The target was a HEAT repeat domain-containing protein from Cyanophyceae.

Target sequence: MTETKYYQQDTDLWHQLIDREKAYLEIRQNFLNSCQSKVELIRKALQNPTERGAALQILNYLTLEERQSLFDELIKLASVGHSDIELVHSAILSFDKIWLLDNIENHAESLLKKGTDEEYRRLLELYIQIDDGLTQRLVMKALQQKDPEIQEAGEDFENYLKTKRENLM

Starting nanobody (VHH), numbered sequentially rather than by an antibody scheme: QGQLVESGGGLVQPGGSLRLSCADAGDSFSGYIYAWYRQAPGKERELVARINTDGSTDYADFVKGRFTISRDNAKSTLYLQMNSLKPEDTAMYYCARIYSAFVEKVYWGQGTRVTVSA

Folding the sequences together gives this model.
């Protein structure tokens, strides 16, 4: 019967999903336990748009030290636009806030030095999710640049912080 | 950061269809929100459709299922398929590239004219 045929096809599709998830979990655990170069493979995967999403998801299973060693790549990915930007933000925001406040500005320095208004705007979008004081420091840095588009980024985010404070009141 | 180049506008009969295109020559296309806006003479520019980085879409109420926004990240091109066109759809149509989450920055194209008349 047509309804019986569709029910069997749907059940088969569901079992295929379950089988693939089970196989993935087994392979992932073997990779985590047995791969001696996993951090360097993940670093390269972060640089490849087709592998980047998978690399960002597997970060949660690395040790803190391993995740910290990849922070440069995460900040670089946060400084430009791409389809995985929200995953990058989630990965960065999963770090301890005190550690972020102690480290993020140093890692961002070279990106901002070479960057345009885009790097400023993207990192400001990240910083406002971390800490208002951190954000205000980057606003002041942007306002001191000679490039009018970077100055505009600073002005826009300064106004955002004012509006945010008013709305919380 | 590239220039937005719009095409596909023109004159069409009521009930007809047009497909607008917007090429963004930049290499970060997949990381932006894109939108189509329109402006009729004497009116304010208004949102028609938006497509987010994750592919989700928002439409103005007046669209009522007649238009479809889409993006092709491999070709760095934004599209607006407009069906069942009405004289009220006559306007200059603008492609917009948007930096967005907490602070919005909009970059505008030059526009392409759409005229719907008998």
């Amino acid at each position: 019967m047509t309804e019986t045929k569709y029910y069997q096809q749907d059940t088969d599709l569901w079992h295929q999903l379950i089988d693939r998830e089970k196989a993935y979990l087994e392979i992932r655990q073997n990779f985590l336990n047995s791969c001696q170069s996993k951090v360097e493979l993940i670093r390269k995967a972060l640089q490849n748009p087709t592998e980047r999403g998978a690399a960002l998801q597997i970060l949660n299973y690395l040790t803190l030290e391993e995740r910290q060693s990849l922070f440069d790549e995460l900040i670089k990915l946060a400084s430009v636009g791409h389809s995985d930007i929200e995953l990058v933000h989630s990965a960065i925001l999963s770090f301890d806030k005190i550690w972020l406040l102690d480290n993020i500005e140093n890692h961002a320095e070279s990106l901002l030095k070479k960057g345009t208004d885009e790097e400023y705007r993207r990192l400001l979008e990240l910083y406002i999710q971390i800490d208002d004081g951190l954000t205000q420091r980057l606003v002041m840095k942007a306002l001191q640049q000679k490039d009018p588009e970077i100055q505009e980024a600073g002005e826009d985010f300064e106004n955002y912080l004012k509006t945010k404070r008013e709305n919380l009141m | 950061q590239g220039q937005l180049v719009e095409s596909g506008g023109g004159l069409v009969q009521p009930g007809g269809s047009l497909r607008l295109s917007c090429a963004d020559a930049g290499d970060s296309f997949s990381g932006y929100i894109y939108a189509w806006y329109r402006q009729a003479p004497g009116k304010e520019r208004e949102l028609v459709a938006r497509i987010n980085t994750d592919g989700s879409t928002d439409y103005a109420d007046f669209v009522k299922g007649r238009f479809t926004i889409s993006r092709d990240n491999a070709k760095s091109t934004l599209y607006l398929q407009m069906n069942s066109l009405k004289p009220e759809d006559t306007a200059m149509y603008y492609c917009a590239r948007i930096y967005s989450a907490f602070v919005e920055k909009v970059y505008w194209g030059q526009g392409t004219r759409v005229t719907v008349s008998a």

Every structure and binding outcome described here was predicted computationally, and none was measured.

With Tyr99→Leu and Ser100→Gly in CDR3, the binder was expected to bind far more tightly than the starting design. Tyr99 had rested against target Arg121 alone, whereas Leu99 lay against Glu118, Arg121 and Arg122, plausibly fitting the nonpolar stems of these charged side chains. Ser100 had made no steady contact, and Gly100 only grazed target Glu125. The two contributions could not be separated, and both substitutions were carried forward as the working design.

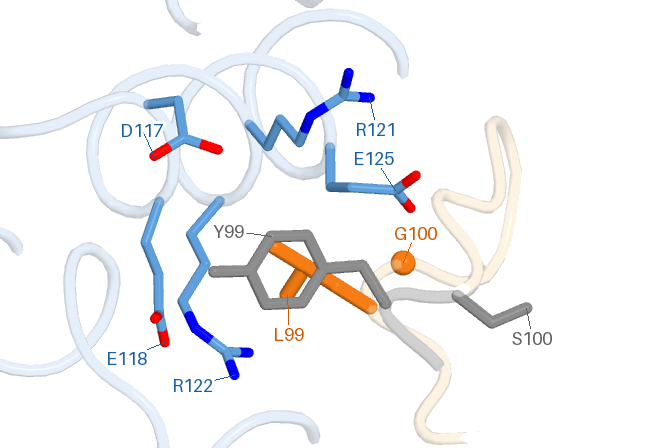
Tyr99→Leu and Ser100→Gly, with old side chains in gray, new ones in orange, and target Glu118, Arg121, Arg122 and Glu125 in blue. Throughout, dashed lines are the polar contacts of just the one model drawn; the description keeps to bonds found in a majority of the models.

With Thr53→Ile included in CDR2, the binder was predicted to outbind the working design. Thr53 had only brushed target Ser83 and Glu86, while Ile53 settled against Ser83 and Ile85. A larger, nonpolar side chain probably suited the hydrophobic surface offered by target Ile85. Ile53 joined Leu99 and Gly100 in the working design.

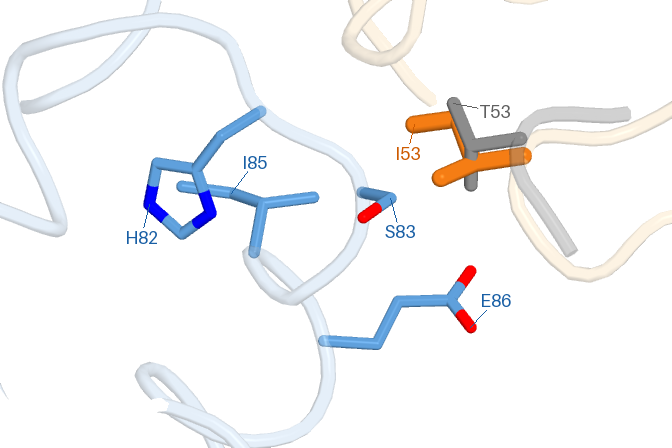
Thr53→Ile beside target His82, Ser83, Ile85 and Glu86.

The binder with Tyr32→Trp in CDR1 was expected to bind less avidly than the working design. Tyr32 had formed a hydrogen bond with target Glu118, and Trp32 merely leaned on that residue. Elsewhere, binder Tyr107 gained a hydrogen bond to target Asp117, and binder Asp54 no longer sat near the like charge of target Glu86. These changes apparently did not make up for the lost tyrosine bond, and Tyr32 was kept.

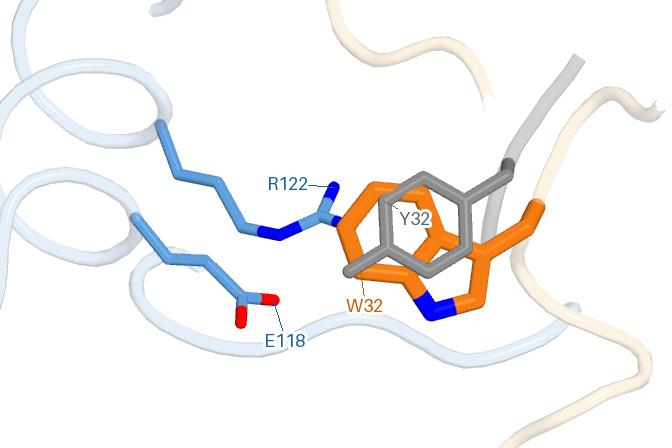
Tyr32→Trp beside target Glu118 and Arg122.

When Gly31→Ser in CDR1 and Gly100→Tyr in CDR3 were assessed together, the binder was predicted to fall far short of the working design. The backbone of Gly31 had hydrogen-bonded to target Arg122, and Gly100 had lightly touched target Glu125. The variant could not be placed on the target with confidence, so its contacts were unknown. Either glycine might have allowed a close approach or a backbone shape that a side chain disrupted, but this pair did not show which. Neither substitution was retained.

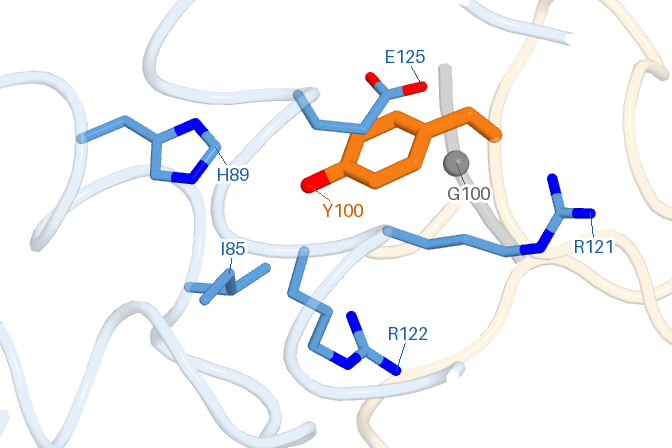
Gly100→Tyr, overlaid on the earlier design's pose, with target Ile85, His89, Arg121, Arg122 and Glu125.

The Ile53→Asn variant, compared with the working design, was expected to bind more weakly. Ile53 had packed against target Ser83 and Ile85, but Asn53 made only a glancing contact with target His82. Like the original threonine, asparagine was more polar than isoleucine and fared worse, which supported a preference for nonpolar packing here. Ile53 stayed.

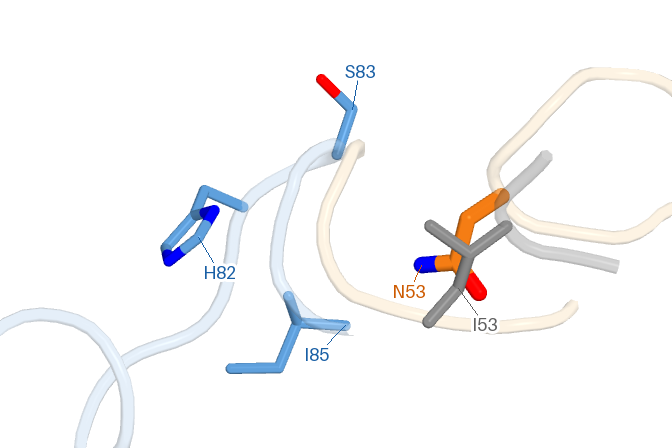
Ile53→Asn beside target His82, Ser83 and Ile85.

Per the model, binding after Lys105→Arg in CDR3 moved sharply downward relative to the working design. Lys105 had formed a salt bridge with target Glu152 while lying against target Arg121, despite their shared positive charge. No reliable pose emerged for the variant. Since arginine preserved the charge, its broader guanidinium group may have been hard to accommodate beside another arginine. The substitution was dropped.

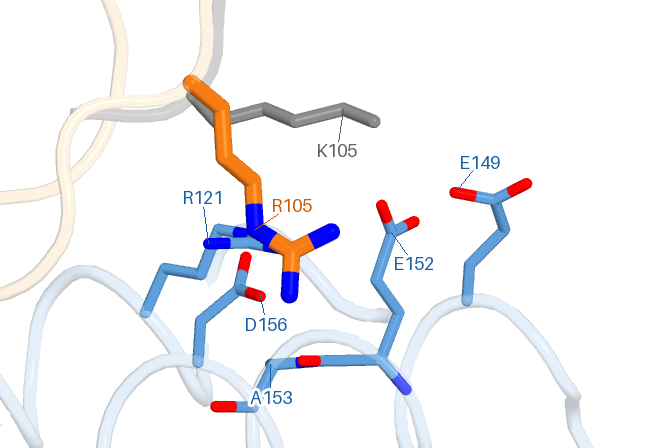
Lys105→Arg, overlaid on the earlier design's pose, with target Arg121, Glu149, Glu152 and Asp156.

With Ile53→Thr and Gly100→Arg, the binder was expected to bind much less tightly than the working design. Its position on the target became uncertain. The reversion removed the isoleucine that had rested on target Ser83 and Ile85, but the first variant had docked with Thr53 and differed from this one only at position 100. That implicated Arg100, which may have been too bulky or too close to target Arg121 and Arg122 to benefit from the nearby Glu125. Both substitutions were discarded.

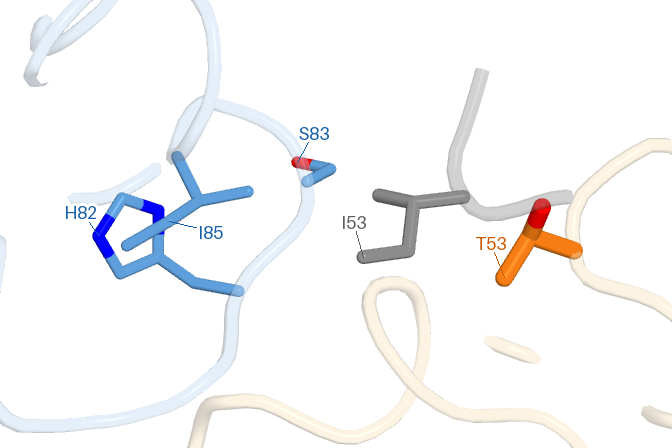
Ile53→Thr beside target His82, Ser83 and Ile85.

With Ser30→Thr in CDR1 and Lys105→Ser included, the binder was predicted to underperform the working design by a wide margin. Ser30 had sat against target Ser83 and hydrogen-bonded to its backbone, while Lys105 had paired with target Glu152. The variant yielded no dependable binding arrangement. A short, neutral serine could not reproduce the salt bridge, and the extra methyl of threonine might have crowded the target loop, but neither effect was isolated. Ser30 and Lys105 remained.

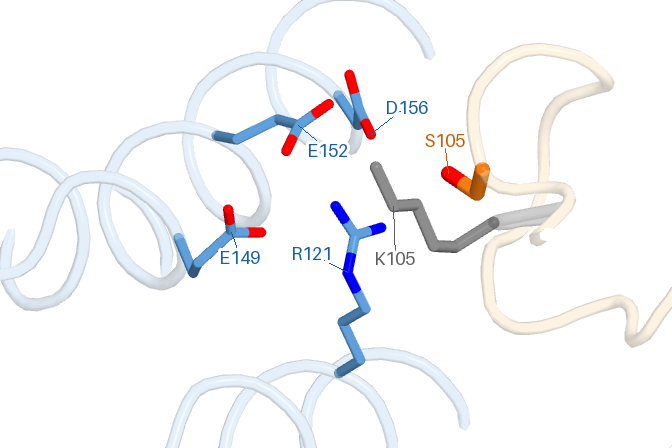
Lys105→Ser, overlaid on the earlier design's pose, with target Arg121, Glu149, Glu152 and Asp156.

The binder with Tyr32→Arg in CDR1 and Tyr107→Phe in CDR3 was expected to bind less avidly than the working design. Arg32 replaced the hydrogen bond to target Glu118 with a salt bridge, but also brought a positive charge close to target Arg122. Binder Gly31 lost its backbone bond to that arginine, although the like-charge contact between binder Asp54 and target Glu86 also disappeared. Phe107 skimmed target Asp117 just as Tyr107 had. The contacts thus pointed toward position 32 without proving it responsible, and neither substitution was adopted.

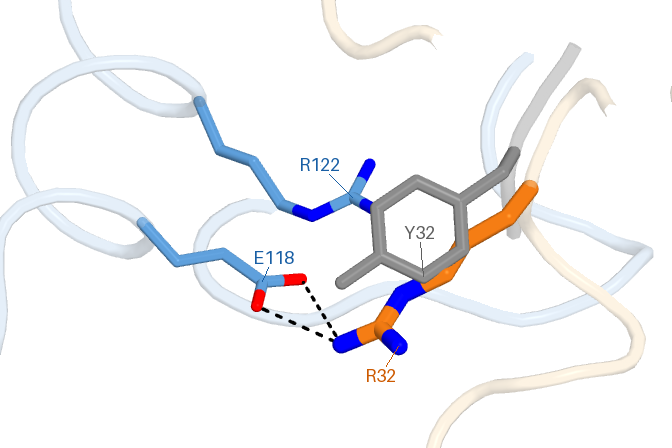
Tyr32→Arg beside target Glu118 and Arg122.

When Phe102→Thr in CDR3 was assessed, the modelled binder performed far worse than the working design. Phe102 had lain across target Glu125, Ile128, Gln129 and Tyr160, with its backbone hydrogen-bonded to Glu125. With threonine, the binder had no well-defined placement. A small polar residue probably could not cover this partly hydrophobic helical surface as the aromatic ring had, and Phe102 was kept.

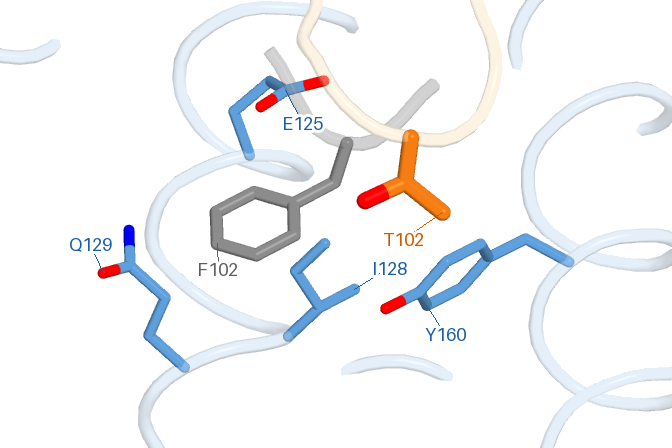
Phe102→Thr, overlaid on the earlier design's pose, with target Glu125, Ile128, Gln129 and Tyr160.

Compared with the working design, the Tyr32→Thr variant was expected to bind more weakly. Thr32 lacked the hydrogen bond to target Glu118 and only grazed target Arg122, to which binder Gly31 no longer bonded. As with Trp32, binder Tyr107 gained a bond to target Asp117 and binder Asp54 lost its proximity to target Glu86, without rescuing the variant. Tyrosine, which stayed, seemed to offer both the reach and the neutral hydroxyl suited to target Glu118.

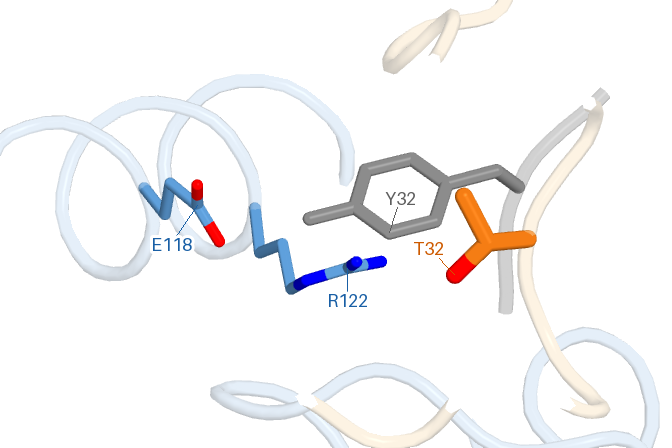
Tyr32→Thr beside target Glu118 and Arg122.

Predicted binding after Val103→Tyr in CDR3 moved steeply downward from that of the working design. Val103 had nestled against target Asp156, Phe157 and Tyr160 while its backbone bonded to target Glu125. The variant could not be docked convincingly. The much larger ring may have overfilled a site suited to a compact hydrophobic residue and displaced the backbone, and the substitution was set aside.

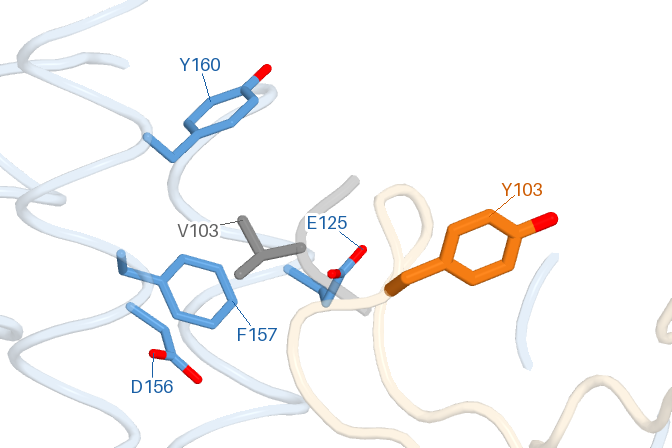
Val103→Tyr, overlaid on the earlier design's pose, with target Glu125, Asp156, Phe157 and Tyr160.

With Gly31→Pro and Ile53→Asp, the binder was expected to bind far less tightly than the working design. No trustworthy pose was obtained. Proline could have distorted the backbone through which Gly31 had bonded to target Arg122, while aspartate put a charge where Ile53 had met target Ile85, near the acidic Glu86. Either or both could have caused the decline, and neither was carried forward.

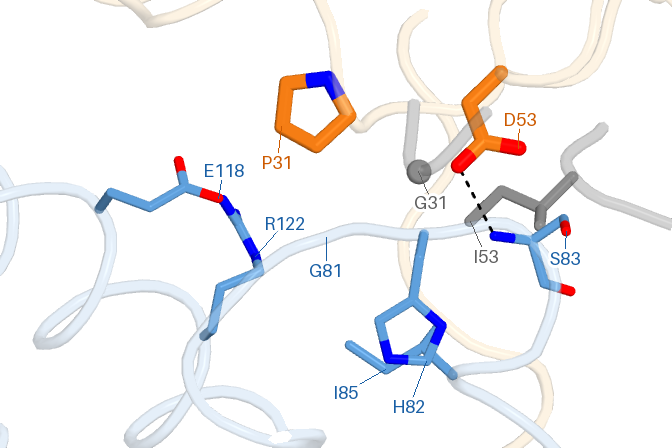
Gly31→Pro and Ile53→Asp beside target Gly81, His82, Ser83, Ile85, Glu118 and Arg122.

Once Leu99→Glu was included, the binder was predicted to trail far behind the working design. Packing against target Glu118, Arg121 and Arg122 gave way to a like-charge contact with Glu118, with no salt bridge to either arginine. Binder Ser28 lost its contact with target Gly81, and binder Gly31 its bond to target Arg122. A new bond from binder Tyr107 to target Asp117 and the separation of binder Asp54 from target Glu86 did not compensate. This charged patch appeared to favor nonpolar packing over an added acid, and Leu99 was retained.

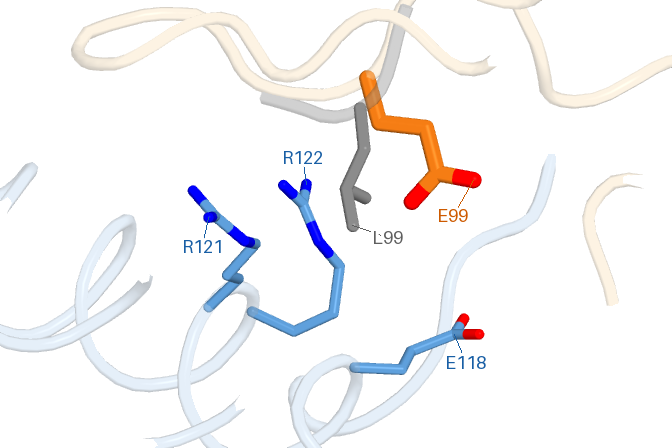
Leu99→Glu beside target Glu118, Arg121 and Arg122.

The binder with Asp54→Gly in CDR2 and Ala101→Glu in CDR3 was expected to bind less avidly than the working design. Gly54 removed a negative charge from beside target Glu86 and made no lasting contact. Glu101 kept the backbone bond that Ala101 had made to target Glu125, but placed a new negative charge near the same Glu86. Binder Ser28 also lost its packing against target Gly81. One repulsion may have been exchanged for another, though neither substitution was tested alone, and both were dropped.

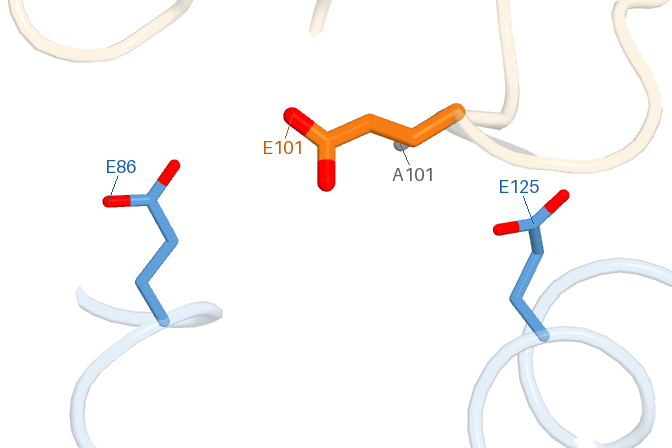
Ala101→Glu beside target Glu86 and Glu125.

When Gly100→Tyr was assessed alone, the binder was predicted to perform far below the working design. Although Gly100 had scarcely touched target Glu125, replacing it left the binder without a credible pose. Tyr100 was therefore sufficient for a decline like that seen when it accompanied Gly31→Ser, whose own effect remained unknown. The sparse contacts of Gly100 did not explain so large a loss, but the Arg100 result likewise suggested little room for a bulky side chain. Gly100 was kept.

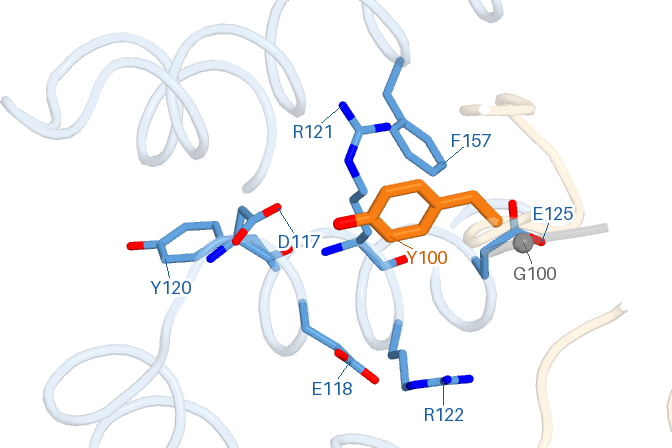
Gly100→Tyr, overlaid on the earlier design's pose, with target Glu118, Tyr120, Arg121, Arg122, Glu125 and Phe157.

The best design overall carried Thr53→Ile, Tyr99→Leu and Ser100→Gly. It was predicted to bind far better than the starting nanobody, and its modelled interface was of moderate confidence.

Final sequence: QGQLVESGGGLVQPGGSLRLSCADAGDSFSGYIYAWYRQAPGKERELVARINIDGSTDYADFVKGRFTISRDNAKSTLYLQMNSLKPEDTAMYYCARILGAFVEKVYWGQGTRVTVSA

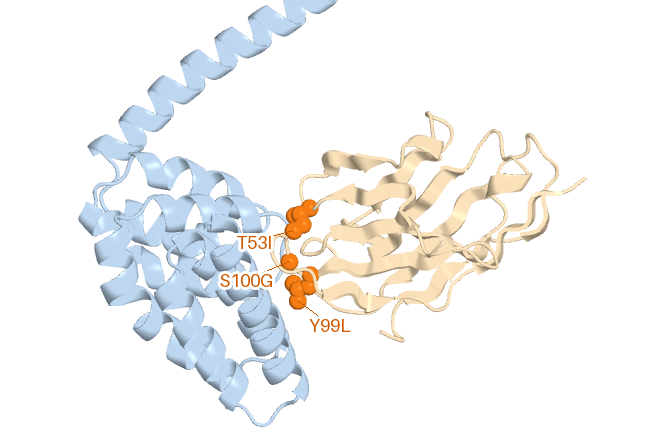
The whole final complex, with the target in pale blue, the binder in pale orange and the side chains that differ from the start as orange spheres.

The predictions favored a binder that laid well-fitted hydrophobic CDR3 residues against the target's helices. These were an aliphatic Leu99 on target Glu118, Arg121 and Arg122, an aromatic Phe102 on target Ile128, Gln129 and Tyr160, and a compact Val103 on target Asp156, Phe157 and Tyr160. The backbone of binder residues 101 to 103 bonded to target Glu125, and the preceding position 100 was best kept small. At binder position 105, lysine reached target Glu152, and even arginine was a poor replacement. Outside CDR3, the predictions favored a nonpolar Ile53 against target Ser83 and Ile85, and Tyr32 as a hydrogen-bond partner for target Glu118. Binder Ser30 and Gly31 added bonds to target Ser83 and Arg122, respectively, although neither was varied alone.

The predictions disfavored bulky residues at binder positions 100 and 103, a small polar residue at 102, polar residues at 53, an acid at 99 and every replacement tried for Tyr32. Because the target's acidic and basic residues lay side by side, a new charge could readily meet a like one, and no variant that introduced a charged residue improved predicted binding.